# Tuning a nanobody against a DUF995 protein

The target is a DUF995 domain-containing protein from Paracoccaceae, or possibly one domain of it: MTMRKALLAALLALPLPALAEGGKPLTAEEFDTLTRGKVMDTWSFGSIYGVEKFLPGGRSIWEDERGCMYGTWEQVGEMICFTYEDDPSTPDCWTYFDTGDGGLSAQFNGDPSVEPIYLKPSNHAMTCNEYLGA

The starting binder is a 121-residue nanobody (VHH): QVQLQESGGGLVQPGGSLRLSCAASGRTDGIYAMSWFRQAPGKEREFVATARWSSDRTFYADSVQGRFTVSRDNAKNTVYLQMNSLKPEDTAVYYCAILKLSGRSLIAAYWGQGTQVTVSS

In silico complex, binder last:
């Protein structure tokens, strides 16, 4: 019956948290701090469809039902762009945001009209090994 | 070109059940998943359930977990949604979609026309 009052007052007293979707994009340093050494499940359209492991030095391993892809990432403008060994001329670029719960959200090419992805800490091991297949 | 046809919607009392079907025709190669979404009046379309096409994995929105079951028949290019213990808040137009992988993105490549489900006493 009285649950609404405390929530409304909290919103008026504080600046909006940066973890709101569409907030401040992560820098490369922030992204690396939040991801390095972690295995992250990747969700879109309400389901997991891939797993990514983030290694030191801007390296990453992507795994989905098609297998393993080995790559690197770097910041380009406000985006984090991934280049994978099977298509090195076509980087995949994303604007990342901290969701504040150990996870991230991302917009493909910074486009909010495209279904976003969500990265969540994984509780299972990746089947890919860490050595690069190149 | 792919066409998706949903069927099985209707009017049902609270606590009742319905079974939706969605059949895909045309060029159906490369299906990653077939999924159900719904849209209630004045609301955005929301995820309901997904059946992976090449495995037995399924996923559900929290609001339907334990009440709805998604299944597939690959030979018929068909996905089903068994909806049990229906509630008035399940009232919506239900859409099916084919999801495909494009690089490391998951896209909704094709959408059906929708089937109305109304849960009312």
């Amino acid at each position: 019956m009285t649950m609404r009052k405390a929530l409304l007052a909290a919103l008026l007293a504080l600046p909006l948290p940066a973890l709101a979707e569409g907030g401040k994009p992560l820098t490369a340093e922030e992204f690396d701090t939040l991801t390095r050494g972690k295995v992250m499940d990747t969700w879109s359209f309400g389901s997991i469809y891939g797993v990514e492991k983030f290694l030191p030095g801007g390296r990453s391993i992507w795994e989905d039902e098609r297998g393993c892809m080995y790559g690197t990432w770097e910041q380009v403008g406000e985006m984090i762009c991934f280049t994978y060994e099977d298509d090195p001329s076509t980087p995949d670029c994303w604007t990342y945001f901290d969701t504040g719960d150990g996870g991230l959200s991302a917009q493909f090419n910074g486009d909010p009209s495209v279904e976003p992805i969500y990265l969540k800490p994984s509780n299972h091991a990746m089947t890919c090994n860490e050595y690069l297949g190149a | 070109q792919v066409q998706l046809q949903e069927s099985g919607g209707g009017l049902v009392q609270p606590g009742g059940s319905l079974r939706l079907s969605c059949a895909a025709s045309g060029r159906t190669d490369g299906i990653y998943a077939m999924s159900w979404f719904r849209q209630a009046p004045g609301k955005e379309r929301e995820f309901v359930a997904t059946a992976r096409w090449s495995s037995d994995r399924t996923f559900y929105a929290d609001s339907v977990q334990g009440r709805f079951t998604v299944s597939r028949d690959n030979a018929k290019n068909t996905v089903y949604l068994q909806m049990n213990s229906l509630k008035p808040e399940d009232t919506a137009v239900y859409y099916c979609a084919i999801l495909k992988l494009s690089g490391r993105s998951l896209i909704a490549a094709y959408w059906g026309q929708g089937t109305q489900v109304t849960v009312s006493s």

Residues are numbered sequentially along each chain, not by an antibody scheme. Every complex described here is a model, and every binding outcome is a prediction, not a measurement.

The site combines strands and loops. Target F45, in a loop, is surrounded by the binder's framework residues F37 and F47 and its CDR3 residues L99, L106 and A108. Target Y49, in a strand, meets both CDR1 and CDR3. The binder also makes salt bridges, from R52 to target E65 and from R104 to target D92.

Each design applies one or more swaps to the parent sequence, meaning the best binder so far, and is compared with it.

## L101V

Binder L101, in CDR3, lies against target Y49 and R66. As long as L101V is included, the binder is predicted to fall far short of the parent sequence.

No reliable binding pose emerges. Valine is shorter and branches closer to the backbone, so it may fail to span the two target side chains.

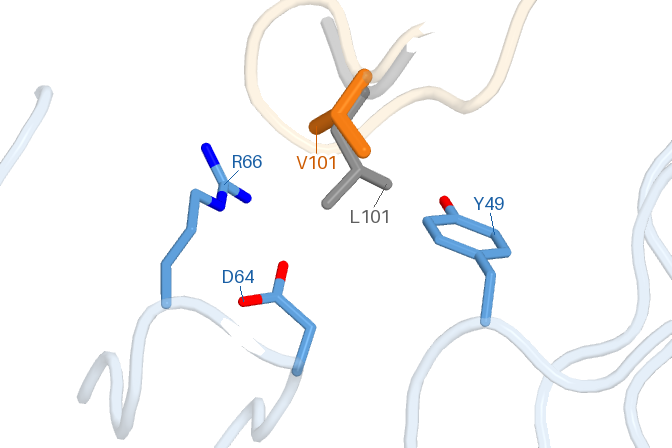
L101V near target Y49, D64 and R66, with the old side chain in gray, the new one in orange and target residues in blue. The close-ups each come from a single predicted structure, whose polar contacts are dashed; only those that persist from model to model count as bonds in the text.

## L106S

Binder L106, also in CDR3, contacts target S44, F45 and Y49. The modelled interaction of the L106S variant loses a great deal of strength against the parent sequence.

The variant finds no convincing placement. A small, polar serine probably leaves bare the aromatic surfaces that leucine covers.

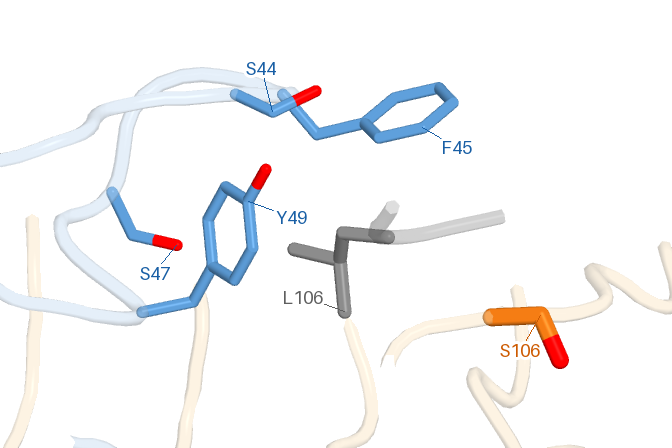
L106S overlaid on the parent pose, with target S44, F45, S47 and Y49.

## L101W

This design puts tryptophan in place of the leucine touching target Y49 and R66. Basically, L101W pushes predicted binding downward.

W101 keeps both partners and adds target D64. Elsewhere, binder R104 loses its backbone hydrogen bond to target Y49, binder F59 leaves target I48, and binder L106 leaves target S44. The large ring seems to fit only at its neighbors' expense.

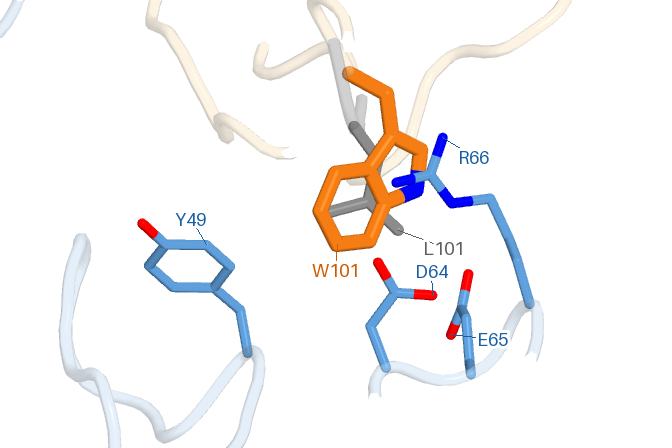
L101W among target Y49, D64, E65 and R66.

## L101Y+S105P

Alongside binder L101, with its contacts to target Y49 and R66, this design changes S105, a CDR3 residue that only grazes target Y49, W94 and F108. Set against the parent sequence, L101Y+S105P is predicted to perform far worse.

The model gives no dependable pose. Tyrosine adds bulk and proline restricts the backbone, but this design cannot separate their effects.

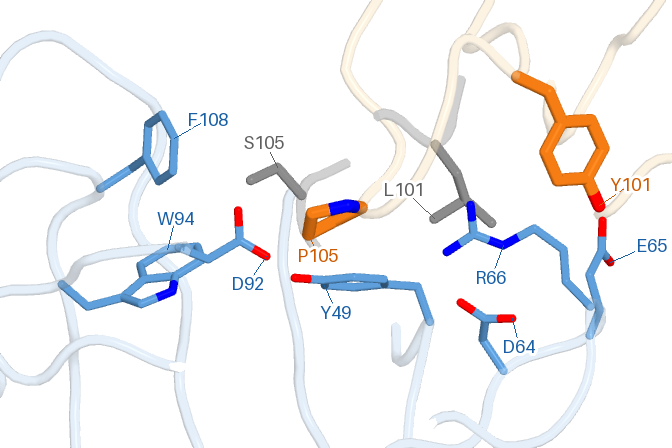
L101Y+S105P overlaid on the parent pose, with target Y49, R66, W94 and F108 among the residues shown.

## F59S+L106Y

Binder F59, in CDR2, rests on target S47 and I48, while binder L106 meets target S44, F45 and Y49. With F59S+L106Y included, the binder is expected to underperform the parent sequence by a wide margin.

Its position on the target is uncertain. Serine removes an aromatic surface and tyrosine may crowd the space beside target F45; either or both could be responsible.

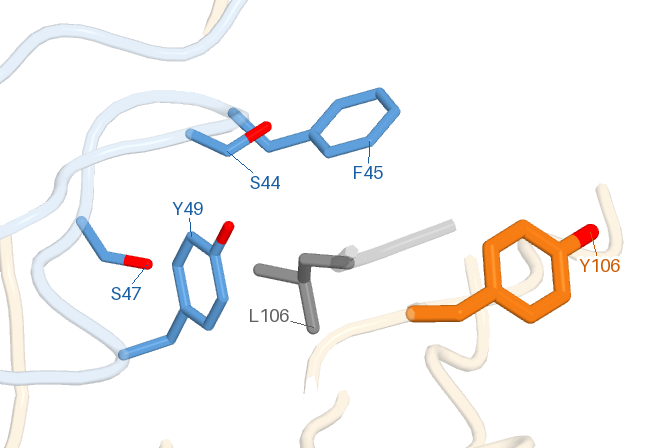
L106Y overlaid on the parent pose, with target S44, F45, S47 and Y49.

## L99M

Binder L99, near the start of CDR3, is one of the residues surrounding target F45. The interaction made by the L99M variant gains predicted strength, and this design becomes the parent sequence.

M99 still touches target F45, and binder L101 now also reaches target D64. Methionine is hydrophobic but unbranched and flexible, so it may fit the ring more comfortably and let the loop settle.

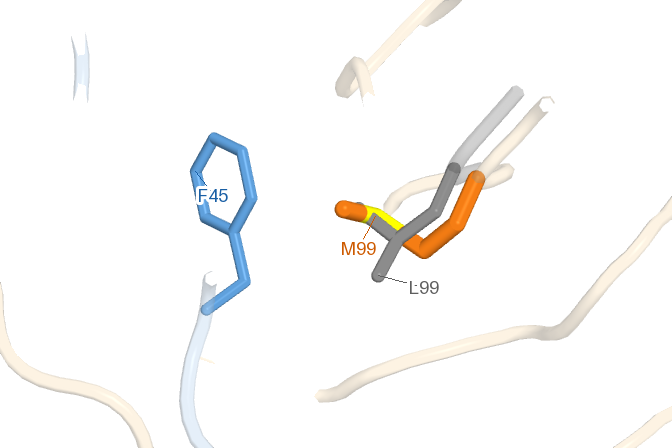
L99M beside target F45.

## T50K+S54R

Both positions are in the binder's CDR2, where T50 brushes target S47 and S54 brushes target E65. Basically, T50K+S54R moves computed binding upward, and both swaps join L99M in the parent sequence.

K50 lies against target S47 and hydrogen-bonds to it and to the backbone of target I48. R54 has no lasting partner. The pose shifts: binder F47 trades target F45 for S47, and binder R104 gains a hydrogen bond to target Y96. Lysine's reach and hydrogen-bonding tip offer a plausible explanation, but neither swap is tested alone.

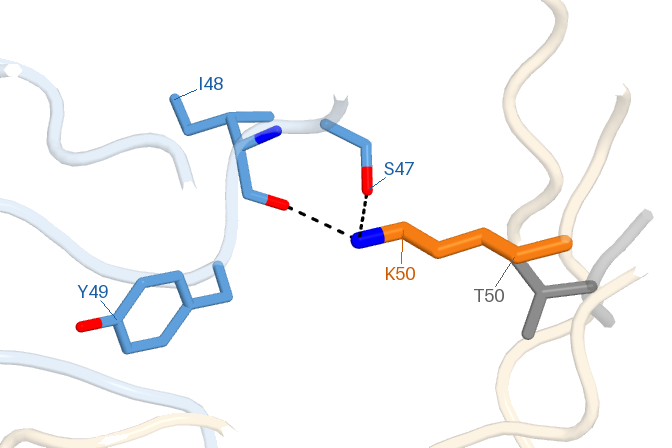
T50K with target S47, I48 and Y49.

## S105P

Binder S105 now makes only glancing contact with target Y49 and W94. Compared with the parent sequence, S105P is predicted to do far worse.

No credible pose is found. Proline removes a backbone NH and limits backbone rotation, which may distort CDR3 between R104 and L106. This swap could have been enough to spoil L101Y+S105P, so tyrosine's effect there remains unknown.

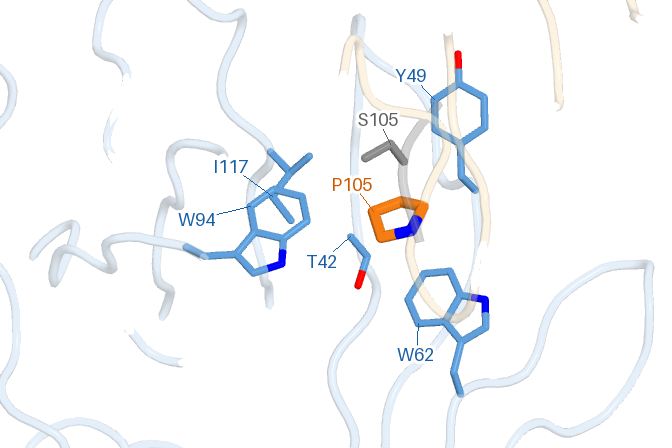
S105P with target T42, Y49, W62, W94 and I117.

## L101M

In the current parent sequence, binder L101 touches target Y49, D64 and R66. As long as L101M is included, modelled binding lags far behind.

M101 retains only target Y49, and the pose moves. Binder Y32 loses target Y49 and E65, and binder K50 no longer lies against target S47. A new salt bridge from binder R57 to target E65 does not compensate. The swap that helps at position 99 hurts here, where leucine's branched shape seems to matter.

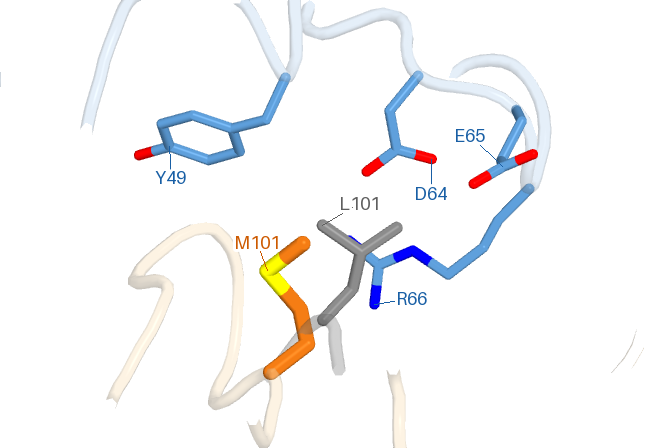
L101M among target Y49, D64, E65 and R66.

## R104K

Binder R104, in CDR3, sits in a pocket lined by target E52, W62, F82 and Y84. It forms salt bridges with target E52 and D92, a hydrogen bond to Y96 and a backbone hydrogen bond to Y49. The R104K variant's predicted interaction loses strength against the parent sequence.

K104 keeps the aromatic contacts and the E52 salt bridge, and adds packing with target W94 and hydrogen bonds to Y84 and, through backbone, D92. However, the D92 salt bridge and Y96 bond disappear. Arginine's broad, flat tip probably serves both acids better than lysine's compact one.

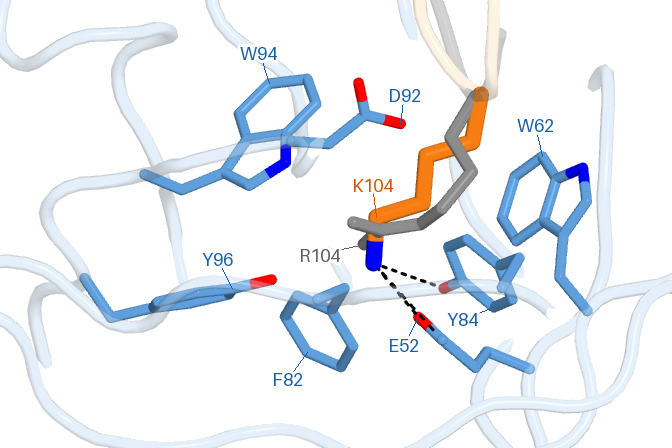
R104K with target E52, W62, F82, Y84, D92, W94 and Y96.

## R104H

Here histidine replaces the same arginine, which links target E52 and D92 within the aromatic pocket. Basically, R104H drives predicted binding sharply downward.

H104 still meets the aromatic walls and hydrogen-bonds to target E52, Y84 and W94, but neither salt bridge survives. The pose shifts, drawing binder F47 away from target G46 and S47. Histidine is shorter and mostly neutral, and its hydrogen bonds apparently cannot replace charge pairing.

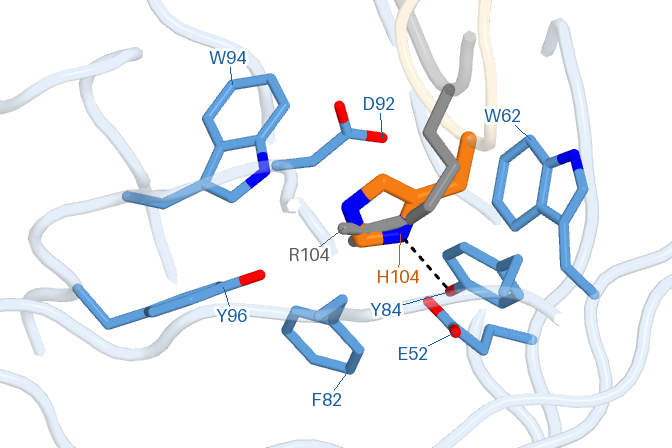
R104H with target E52, W62, F82, Y84, D92, W94 and Y96.

## G103P

Binder G103, in CDR3, makes a backbone hydrogen bond to target R66. In the comparison with the parent sequence, G103P is predicted to come out far behind.

The variant has no trustworthy pose. Proline's ring may prevent the backbone shape that presents this bond and directs neighboring R104 into its pocket.

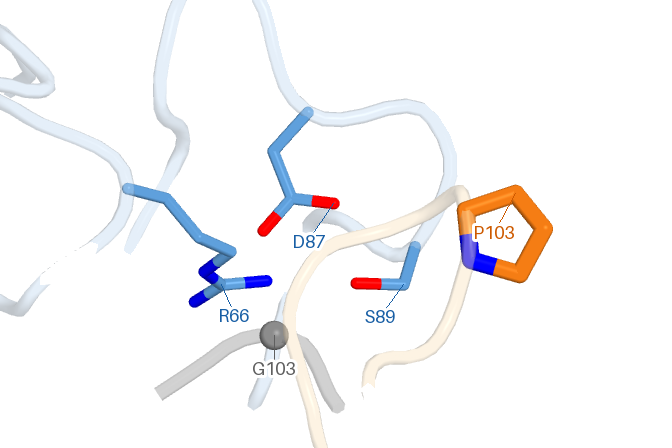
G103P overlaid on the parent pose, with target R66, D87 and S89.

## G103Y

This design adds an aromatic side chain to the glycine whose backbone bonds to target R66. With G103Y present, the binder is expected to trail the parent sequence badly.

Y103 preserves that bond, contacts target M69 and D87, and hydrogen-bonds to D87. Yet the pose changes, and although binder S55 gains a bond to target E65, binder Y32 loses target Y49 and E65, and binder K50 loses its packing on S47. The rigid ring may win its contacts by displacing the binder.

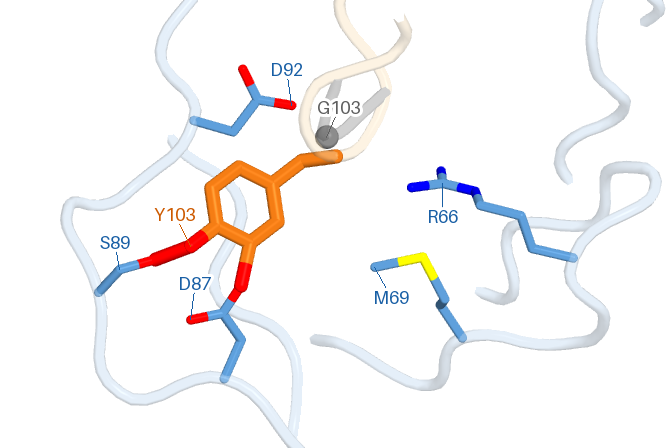
G103Y near target R66, M69, D87, S89 and D92.

## G103R

Arginine now replaces that glycine beside target R66. The modelled interaction of the G103R variant keeps roughly the strength of the parent sequence, which retains G103.

R103 maintains the backbone bond, touches target M69 and Y84, and engages target D87 through a salt bridge and a bond to its backbone. A flexible side chain thus seems to fit here, though the contacts do not explain why it brings no gain.

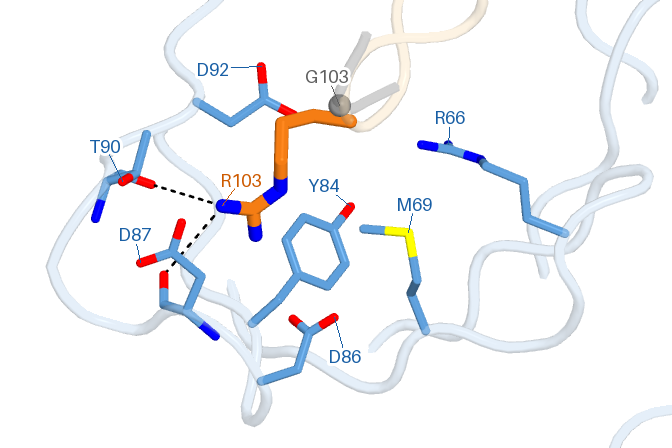
G103R near target R66, M69, Y84, D87 and D92.

## L101N

Asparagine is close in size to binder L101, which lies against target Y49, D64 and R66. Basically, L101N sends computed binding steeply downward.

No well-defined pose results. A polar amide is probably a poor partner for the tyrosine ring and arginine's hydrocarbon stem. Taken together, the swaps here suggest that size, shape and hydrophobicity all count.

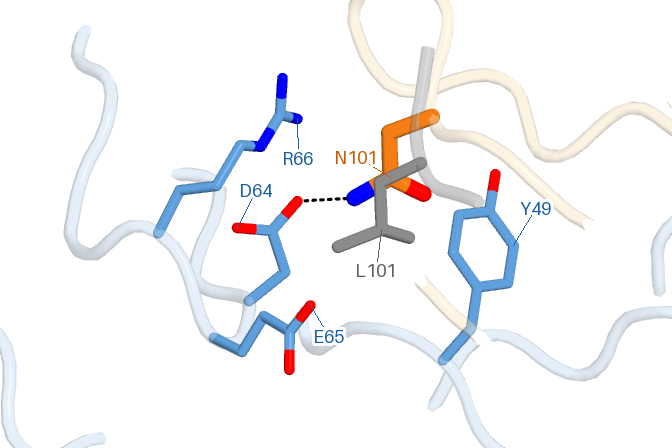
L101N among target Y49, D64, E65 and R66.

## S105R

Binder S105 only skims target Y49 and W94. Set beside the parent sequence, S105R is predicted to outperform it, and the swap is carried forward.

R105 lies against target W94 and F108, while binder R104 gives up its hydrogen bond to target Y96. Arginine likely covers aromatic surface beyond serine's reach, possibly with cation–π attraction, without constraining the backbone as proline does.

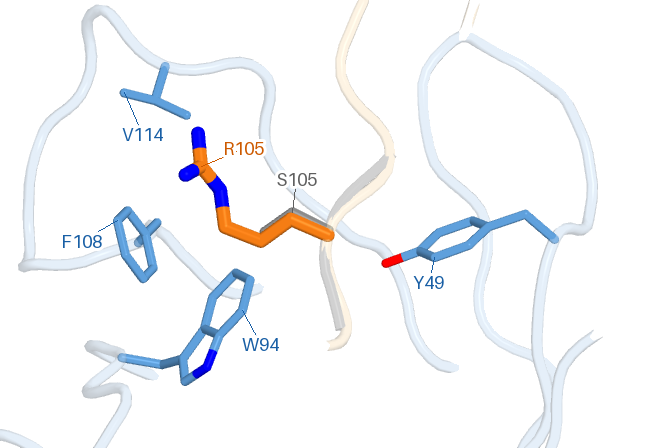
S105R with target Y49, W94, F108 and V114.

## R105N+I107L

Binder R105 contacts target W94 and F108, and binder I107, also in CDR3, lightly touches target F45. As long as R105N+I107L is included, the binder is predicted to underperform the parent sequence.

N105 keeps target W94 but misses F108, while L107 remains marginal. Binder F59 also loses target W43 and S47. Shortening residue 105 is a plausible cause, although I107L may contribute.

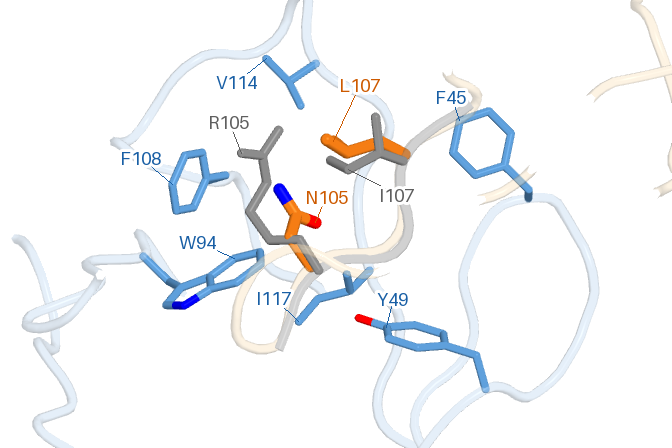
R105N+I107L near target F45, Y49, W94 and F108.

## F59L

Binder F59 now rests on target W43 and S47. The F59L variant's interaction is predicted to be about as strong as that of the parent sequence, so F59 stays.

L59 only brushes target S47 and I48. Binder K50 loses its packing on S47, while binder R104 regains its bond to target Y96. These changes may offset each other, or the phenyl ring may contribute little.

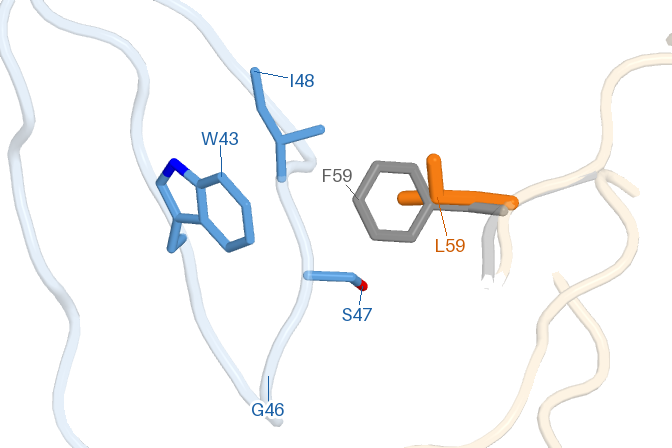
F59L near target W43, G46, S47 and I48.

## The resulting binder

The best design carries T50K+S54R+L99M+S105R: QVQLQESGGGLVQPGGSLRLSCAASGRTDGIYAMSWFRQAPGKEREFVAKARWRSDRTFYADSVQGRFTVSRDNAKNTVYLQMNSLKPEDTAVYYCAIMKLSGRRLIAAYWGQGTQVTVSS

It is predicted to bind far better than the starting nanobody, and its interface is modelled with confidence.

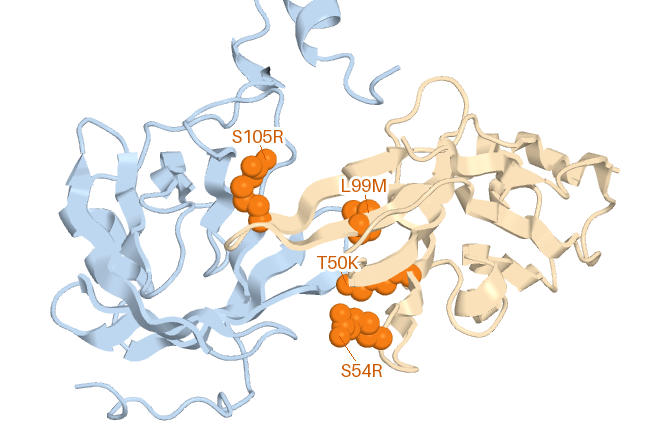
The final complex, with the target in pale blue, the binder in pale orange and side chains that differ from the start as orange spheres.

## What this target wants

The predictions favor hydrophobic cover around target F45 and Y49, with methionine at binder position 99 and leucine at 101 and 106. Binder Y32, F37 and A108 support this patch but are untested.

They also favor arginine at binder 104, pairing with target E52 and D92 inside an aromatic pocket, and at 105, reaching target W94 and F108. In CDR2, K50 supplies hydrogen bonds to target S47 and I48, though its benefit is seen only together with R54, and R52 pairs with target E65. Binder position 103 accepts glycine or arginine, and 59 accepts phenylalanine or leucine.

The models argue against proline at binder 103 or 105, tyrosine at 103, serine at 106, and replacing L101 or R104. Extra contacts at one residue are a poor trade when they unsettle the rest of the interface.